Changing a minibinder against the copper chaperone CopZ

The target is CopZ from an unclassified Candidatus Accumulibacter, possibly one domain of the full protein: MEKLLINVSGMSCQGCVRSVTAALTAVAGVAQVEVSLPSGQAAIRCDPSLVSVARLTEAIEAAGFEARPAV

The starting design is a minibinder of 93 residues: GYHADFNSDEAVVRVLERMLRELERLGLKEPPPSVIEKFARFFGADPEQVTVELILEEIREMVENYRENGVKLSKKMARAAYEILLDLLDAAQ

Predicted structure:
Amino acid sequence: MEKLLINVSGMSCQGCVRSVTAALTAVAGVAQVEVSLPSGQAAIRCDPSLVSVARLTEAIEAAGFEARPAV
Amino acid sequence: GYHADFNSDEAVVRVLERMLRELERLGLKEPPPSVIEKFARFFGADPEQVTVELILEEIREMVENYRENGVKLSKKMARAAYEILLDLLDAAQ
Repeated sequence: MEKLLINVSGMSCQGCVRSVTAALTAVAGVAQVEVSLPSGQAAIRCDPSLVSVARLTEAIEAAGFEARPAV
Repeated sequence: GYHADFNSDEAVVRVLERMLRELERLGLKEPPPSVIEKFARFFGADPEQVTVELILEEIREMVENYRENGVKLSKKMARAAYEILLDLLDAAQ
């Protein structure tokens, strides 16, 4: 399992947090998702053989938010 | 009217603020089923727990985070919020 951090723009309410959490949780190989509204970060624990940063950013963007890997 | 320019976060927020104030004044008690479905879908809520109070509270939170914390709006969420409030206003008439 690896931990990935993604910065998410556009999360402005608890509904946004729920939507991003659901989108990431639905990706095969994702084990845990933690989304923080003040920081705008998603912390994802996942199986690196099944999940890529690109797959996670695609899921967030499909939910209507902007995603950038944390540097 | 309640016209929104979705290319400007400030324009959208001003329209949302006006709609929120009017809905608070009108005191609508129950959301229509179509509004419940849309809010549940876009805001990730349990449809059985959706109330007018919850809808207004979360859209108000969106506006407050934009104004107080500079949180950029998701265009998808802003459009959903706008349509939800319009539909609530229509139901209140």

The site centres on the target's loop from Gly10 to Cys13 and the helix that follows, which carries Gln14, Gly15, Cys16, Arg18 and Ser19. Beside it lies a second stretch, Ala62 to Glu66. The binder meets this surface with helices 2, 3 and 4 and adjoining loops. All structures and binding effects described here are computed by a structure prediction model, and none is measured in a laboratory. Each mutant is made from the running best and compared with it, and replacements are always in the binder.

The first mutant changes leucine 54 to phenylalanine in helix 3, and is predicted to be tolerated. The leucine has no consistent contact with the target, and the larger ring only grazes target Arg18, apparently too little to matter. The starting design remains the running best.

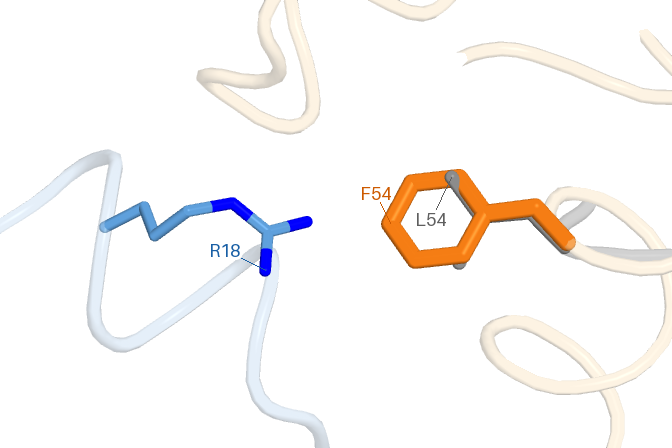
Leucine 54 to phenylalanine near target Arg18, with the old side chain in gray, the new one in orange and target residues in blue. Only one of the repeated predictions is pictured each time, with dashes for its possible hydrogen bonds; the description keeps to bonds found in a majority of the models.

Methionine 62 to leucine, also in helix 3, ranks far lower and is dropped. Met62 rests against target Ser12 and Cys13, whereas the mutant cannot be placed reliably on the target. Both side chains are hydrophobic, so the shorter, branched leucine probably lacks the shape this spot requires.

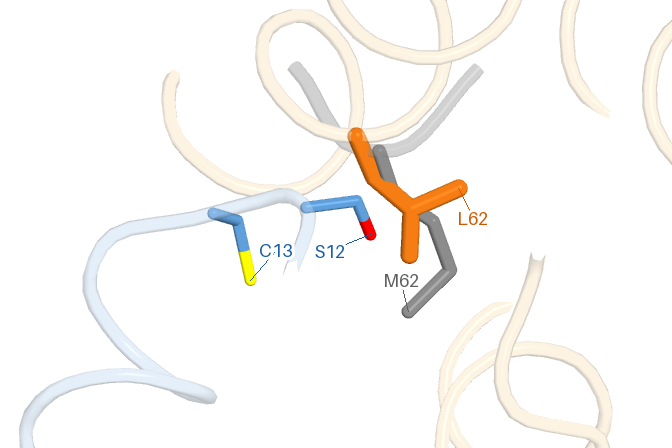
Methionine 62 to leucine beside target Ser12 and Cys13.

Glycine 44 to alanine, in the loop after helix 2, is predicted to be advantageous. The backbone keeps its hydrogen bond to target Arg18, and the residue now also packs against target Arg18 and Ser19. The added methyl group plausibly fills a small gap against the target helix. This mutant becomes the running best.

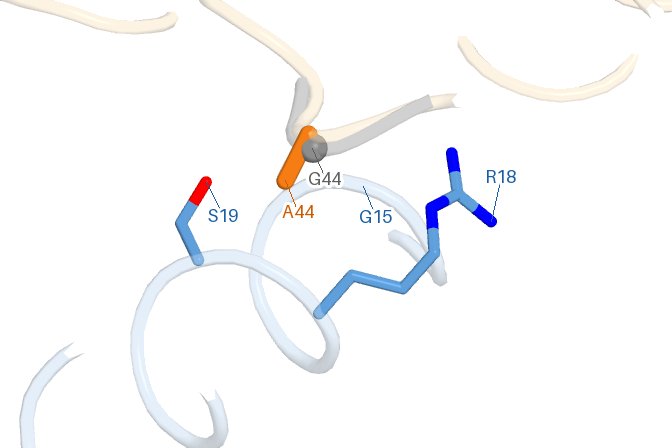
Glycine 44 to alanine with target Gly15, Arg18 and Ser19.

Combining glutamate 61 to arginine, lysine 72 to glycine and methionine 77 to glutamine ranks far lower. In the running best, Glu61 of helix 3 touches target Cys13 and hydrogen bonds to the backbone of target Gln14. Loop residue Lys72 forms a salt bridge with target Glu66, and Met77 of helix 4 covers target Cys16 and Phe65. The mutant yields no dependable complex, and any of the three replacements could be responsible.

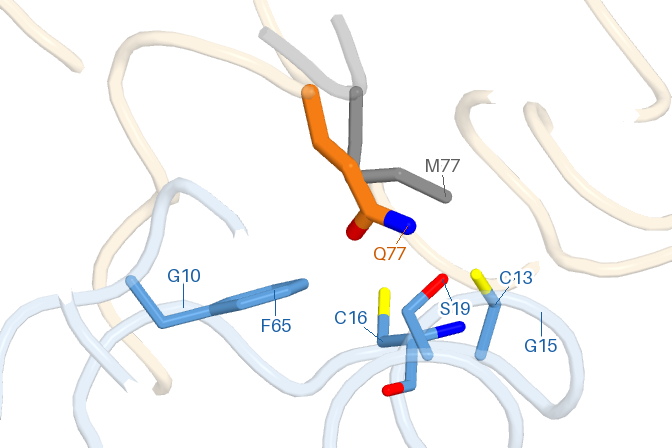
Methionine 77 to glutamine among target residues including Cys16 and Phe65.

Valine 71 to threonine, in the loop before helix 4, leaves the ranking about level and is not kept. The two side chains have nearly the same shape and both lie against target Ser12, so the new hydroxyl seems to add little.

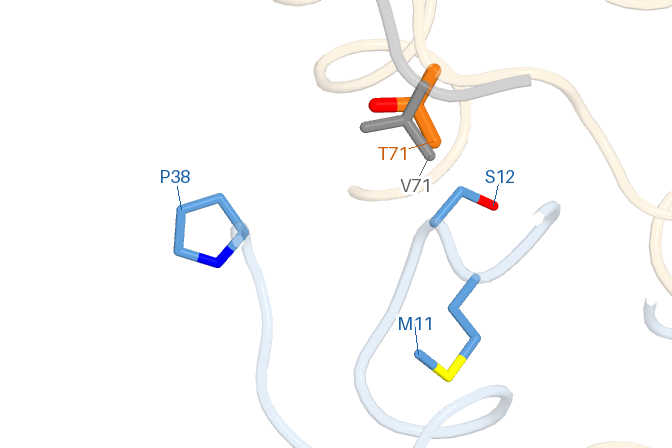
Valine 71 to threonine near target Met11, Ser12 and Pro38.

Phenylalanine 43 to arginine, glutamate 58 to tyrosine and methionine 62 to leucine are together predicted to be severely damaging. Phe43 of helix 2 had covered target Cys13 and Gly15, while Glu58 of helix 3 had paired with target Arg18 and bonded to the backbone of target Gly15. No trustworthy arrangement emerges for the mutant. Leu62 had that effect alone, so little can be learned about the other two.

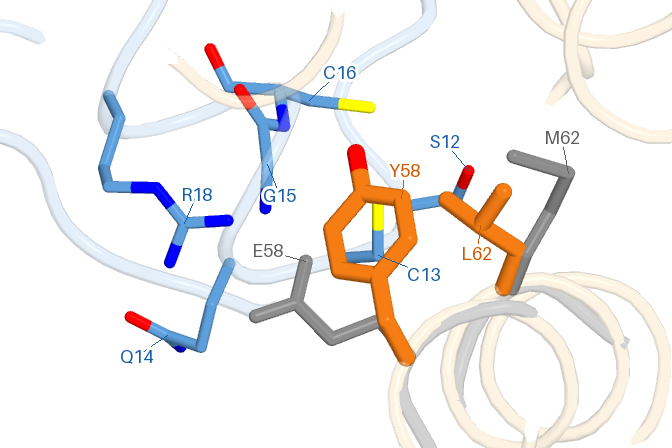
Glutamate 58 to tyrosine and methionine 62 to leucine, overlaid on the earlier design's placement, near target Ser12, Cys13, Gly15 and Arg18.

The mutant with leucine 54 to phenylalanine, glutamate 58 to aspartate and valine 71 to threonine ranks higher, and all three are carried forward. The shorter Asp58 keeps the salt bridge to target Arg18 but gives up contacts with target Gln14 and Gly15. Phe54 now lies against that arginine, Thr71 stays on target Ser12, and binder Phe42 loses its backbone hydrogen bond to target Ser19. An acid and an aromatic ring both suit arginine's flat, charged end. Since Phe54 and Thr71 were each neutral earlier, the gain may come from Asp58 or from the combination.

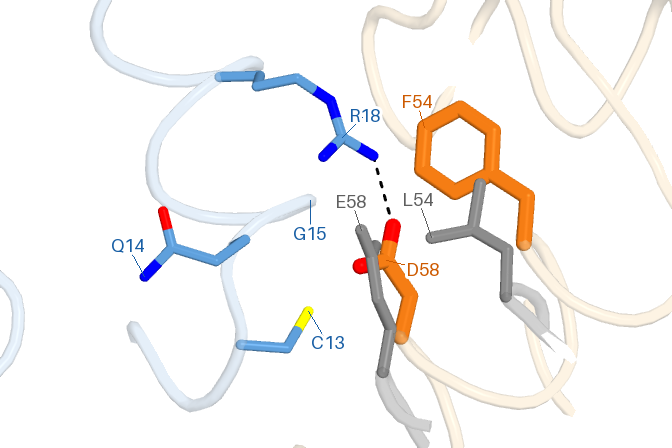
Glutamate 58 to aspartate and leucine 54 to phenylalanine with target Gln14, Gly15 and Arg18.

Glutamate 64 to arginine in helix 3 is predicted to be tolerated, and the running best stands. Neither side chain engages the target consistently, which probably explains why reversing the charge matters so little.

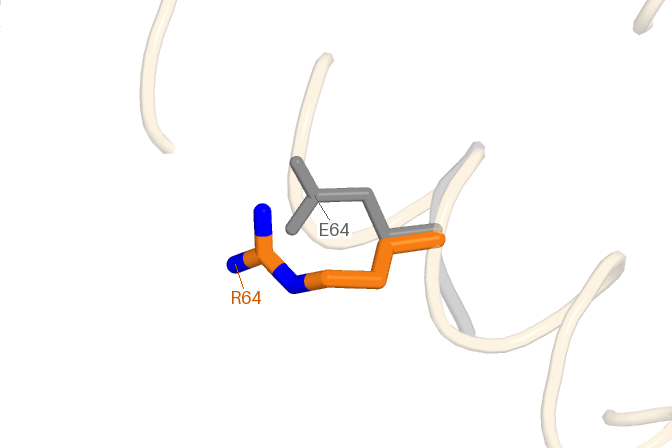
Glutamate 64 to arginine, with no target residue close enough to draw.

With phenylalanine 42 to leucine, phenylalanine 43 to arginine and serine 74 to asparagine, the design ranks far lower. Its position on the target becomes uncertain. Beforehand, Phe42 only brushes target Ser19, while loop residue Ser74 bonds to the backbone of target Gly64 and leans on target Phe65. Putting a charge where Phe43 covers target Cys13 and Gly15 is a plausible cause, though it is not tested alone.

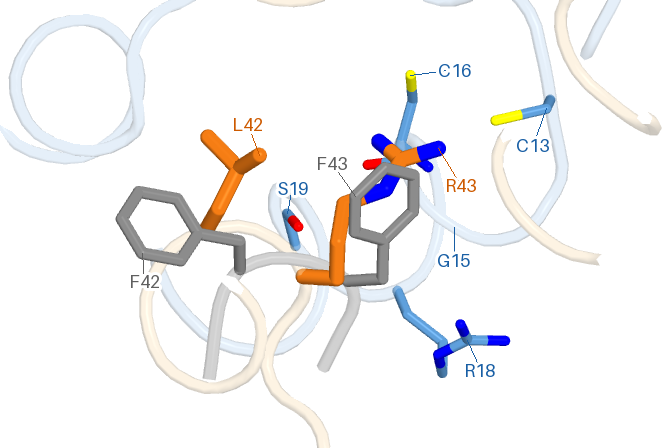
Phenylalanine 43 to arginine and phenylalanine 42 to leucine near target Cys13, Gly15, Arg18 and Ser19.

Phenylalanine 39 to leucine, phenylalanine 42 to leucine and lysine 76 to arginine are jointly predicted to be very damaging. Position 39 loses a faint contact with target Arg18, and position 42 still skims target Ser19. In helix 4, Arg76 bonds to the backbone of target Ala63 instead of Ala62. These small shifts hardly explain the drop; removing two rings from helix 2 might disturb the binder's own packing.

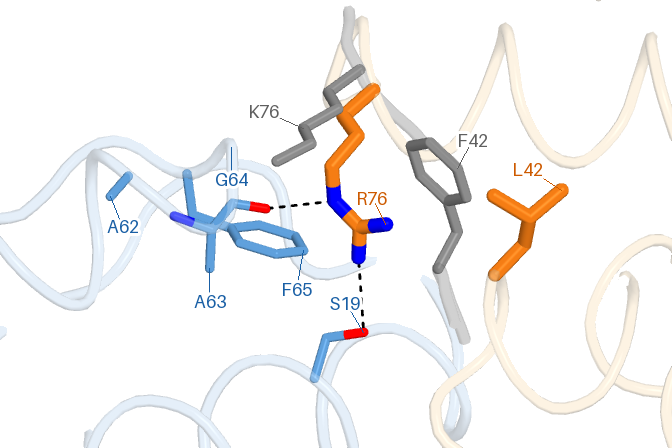
Lysine 76 to arginine and phenylalanine 42 to leucine with target Ser19 and Ala62 through Phe65.

Next come phenylalanine 42 to tyrosine, glutamate 61 to tryptophan and lysine 76 to aspartate, and the mutant ranks far lower. The model cannot settle on a complex. Glu61 and Lys76 had hydrogen bonded to the target backbone at Gln14 and Ala62, respectively. Tryptophan cannot accept a hydrogen bond as glutamate does, nor can aspartate donate one like lysine, and either mismatch may contribute.

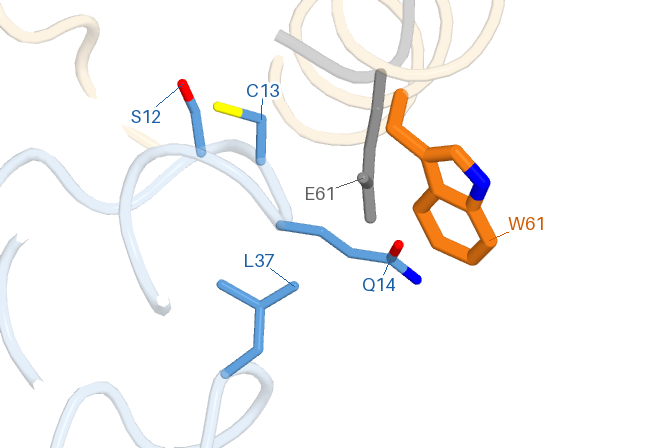
Glutamate 61 to tryptophan near target Ser12, Cys13, Gln14 and Leu37.

Alanine 44 to glutamate, glutamate 61 to alanine and lysine 76 to tyrosine are predicted to be strongly damaging as a set. Glu44 extends to target Ala22, Phe42 regains its bond to target Ser19, and Ser74 gains contact with target Gly10. However, positions 61 and 76 lose their hydrogen bonds to the target backbone. Those bonds may be worth more than the added contacts.

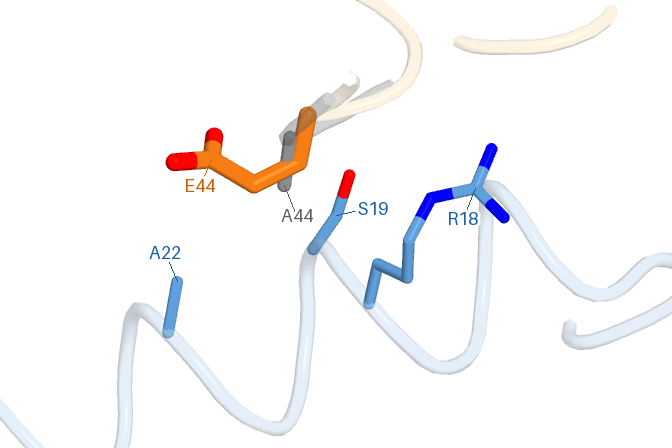
Alanine 44 to glutamate beside target Arg18, Ser19 and Ala22.

A mutant carrying alanine 44 to glycine, proline 47 to glutamate and aspartate 58 to glutamate ranks far lower. Glu58 recovers its bond to target Gly15, but positions 44 and 54 both stop packing against target Arg18, which supports the idea that enclosing this arginine matters. Loop position 47 stays off the target, although losing its proline could loosen the loop.

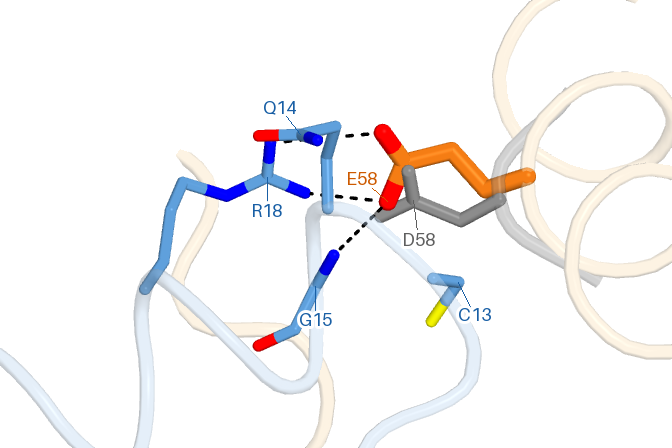
Aspartate 58 to glutamate with target Cys13, Gln14, Gly15 and Arg18.

Changing the binder's own arginine 18 to glutamate, along with phenylalanine 42 to isoleucine and tyrosine 66 to histidine, is predicted to be advantageous. All three enter the running best. Binder positions 18, in helix 1, and 66, in helix 3, have no lasting target contact before or after, and Ile42 merely grazes target Ser19, as Phe42 did. Lys76 even loses its bond to target Ala62. The contacts do not explain this gain.

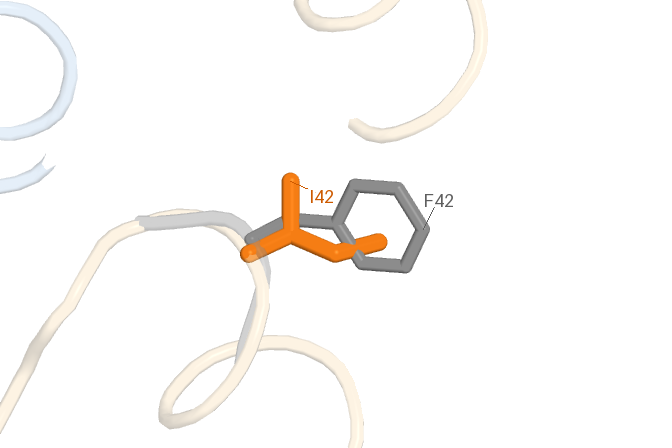
Phenylalanine 42 to isoleucine, with no target residue near enough to show.

Isoleucine 42 to leucine, phenylalanine 54 to leucine and lysine 76 to tyrosine together rank far lower. Leu42 gains a backbone hydrogen bond to target Ser19, and Tyr76 sits on target Gly64 as the lysine did, but Leu54 scarcely reaches target Arg18. Losing the ring is one possible cause, although leucine and phenylalanine ranked alike at position 54 in the starting design.

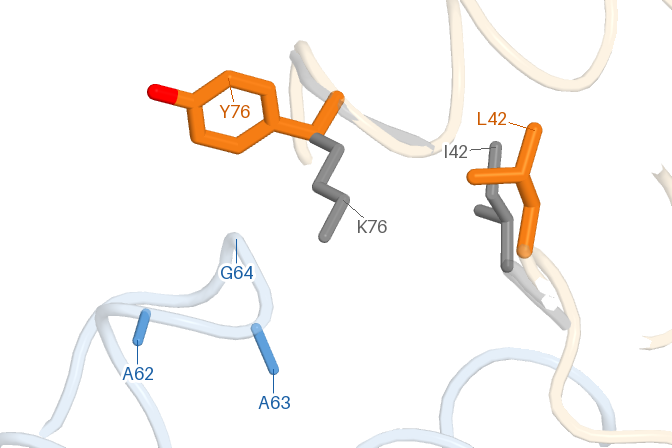
Lysine 76 to tyrosine and isoleucine 42 to leucine, shown with target Ala62, Ala63 and Gly64.

On its own, methionine 62 to histidine is predicted to be highly damaging. His62 keeps the contacts with target Ser12 and Cys13 and adds a hydrogen bond to that serine. Elsewhere, Lys76 gains a bond to target Ala63, while Ala44 comes away from target Ser19. Taken with the leucine result, this suggests that methionine's slender, flexible chain fits in a way that extra hydrogen bonds cannot replace.

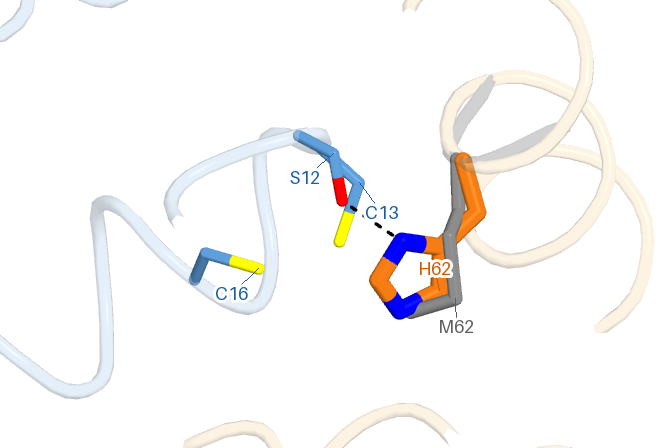
Methionine 62 to histidine near target Ser12, Cys13 and Cys16.

Leucine 73 to isoleucine, in the loop before helix 4, ranks about the same and is not adopted. Either isomer makes only glancing contact with target Gly10 and Ser12. Binder Asn65 stops packing against target Ser12, at no evident cost.

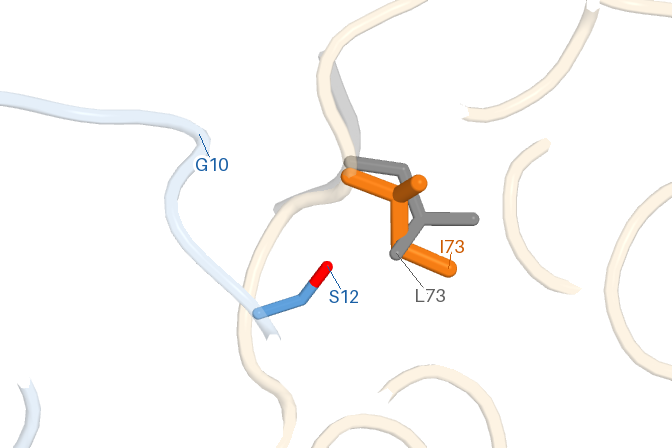
Leucine 73 to isoleucine beside target Gly10 and Ser12.

Aspartate 90 to glutamate in helix 4 is predicted to be tolerated, leaving the running best unchanged. The charge is conserved, and neither residue holds a contact with the target.

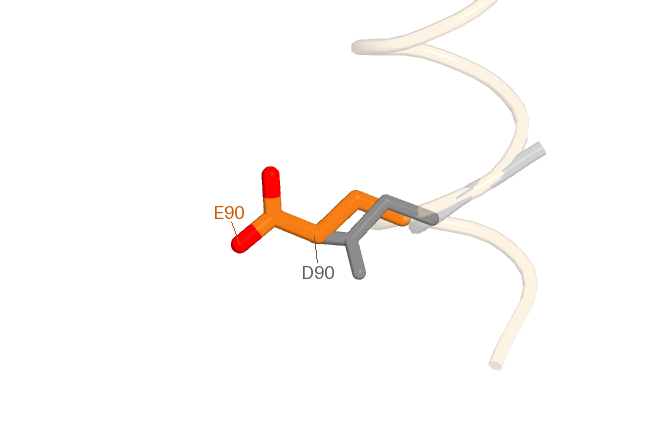
Aspartate 90 to glutamate, with no target residue within drawing range.

Alanine 45 to tyrosine, leucine 73 to threonine and methionine 77 to glutamine give a mutant that ranks far lower. It has no reliable placement on the target. The two original loop residues make only light contacts, Ala45 with target Arg18 and Leu73 with target Gly10 and Ser12. Suspicion therefore falls on the polar glutamine, a likely poor match for target Cys16 and Phe65, but its effect is not isolated.

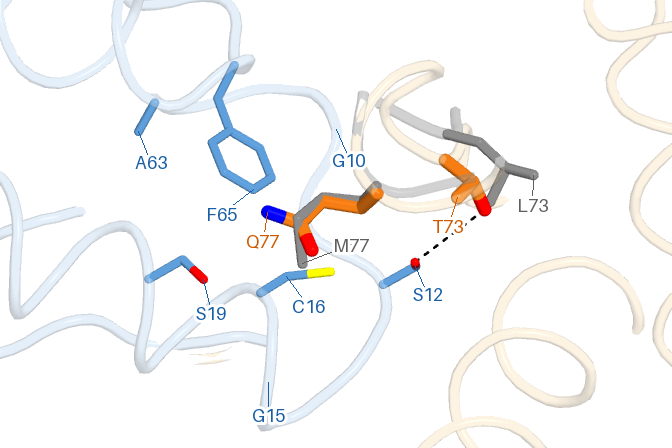
Methionine 77 to glutamine and leucine 73 to threonine near target Gly10, Ser12, Cys16 and Phe65.

The best design overall carries Glu18, Ile42, Ala44, Phe54, Asp58, His66 and Thr71. It ranks far higher than the start, and its interface is predicted with confidence.

Its sequence is: GYHADFNSDEAVVRVLEEMLRELERLGLKEPPPSVIEKFARIFAADPEQVTVEFILEDIREMVENHRENGTKLSKKMARAAYEILLDLLDAAQ

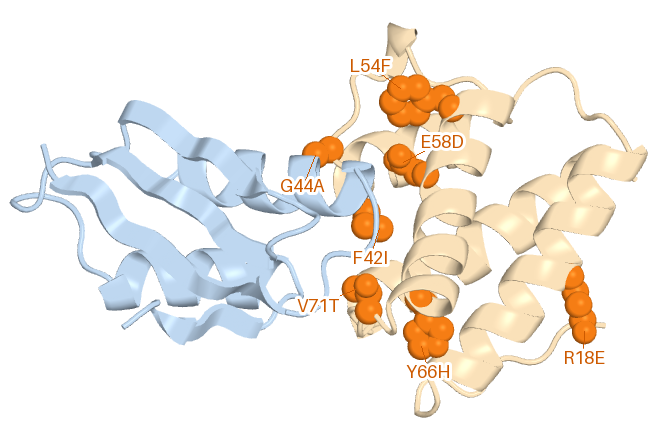
The final complex, with the target in pale blue, the binder in pale orange and side chains that differ from the start as orange spheres.

The predictions favor a binder that covers the region around the target's cysteines with nonpolar side chains: Phe43 over target Cys13 and Gly15, Met62 over target Ser12 and Cys13, and Met77 over target Cys16 and Phe65. The evidence is firmest for Met62, where leucine and histidine each rank far lower alone. Around target Arg18, they favor a small alanine at position 44, the only replacement to raise the ranking by itself, and apparently a short acid at 58 together with an aromatic ring at 54.

Polar binder residues complete the interface: Glu61 bonds to the backbone of target Gln14, Asn65 and Thr71 rest on target Ser12, Lys72 pairs with target Glu66, and Ser74 and Lys76 meet target Gly64. The predictions argue against replacing Met62 and, less directly, Phe43, Glu61, Lys76 or Met77, whose replacements rank far lower but always come with other changes. They also caution against adding contacts at the expense of the existing fit around target Cys13 and Arg18.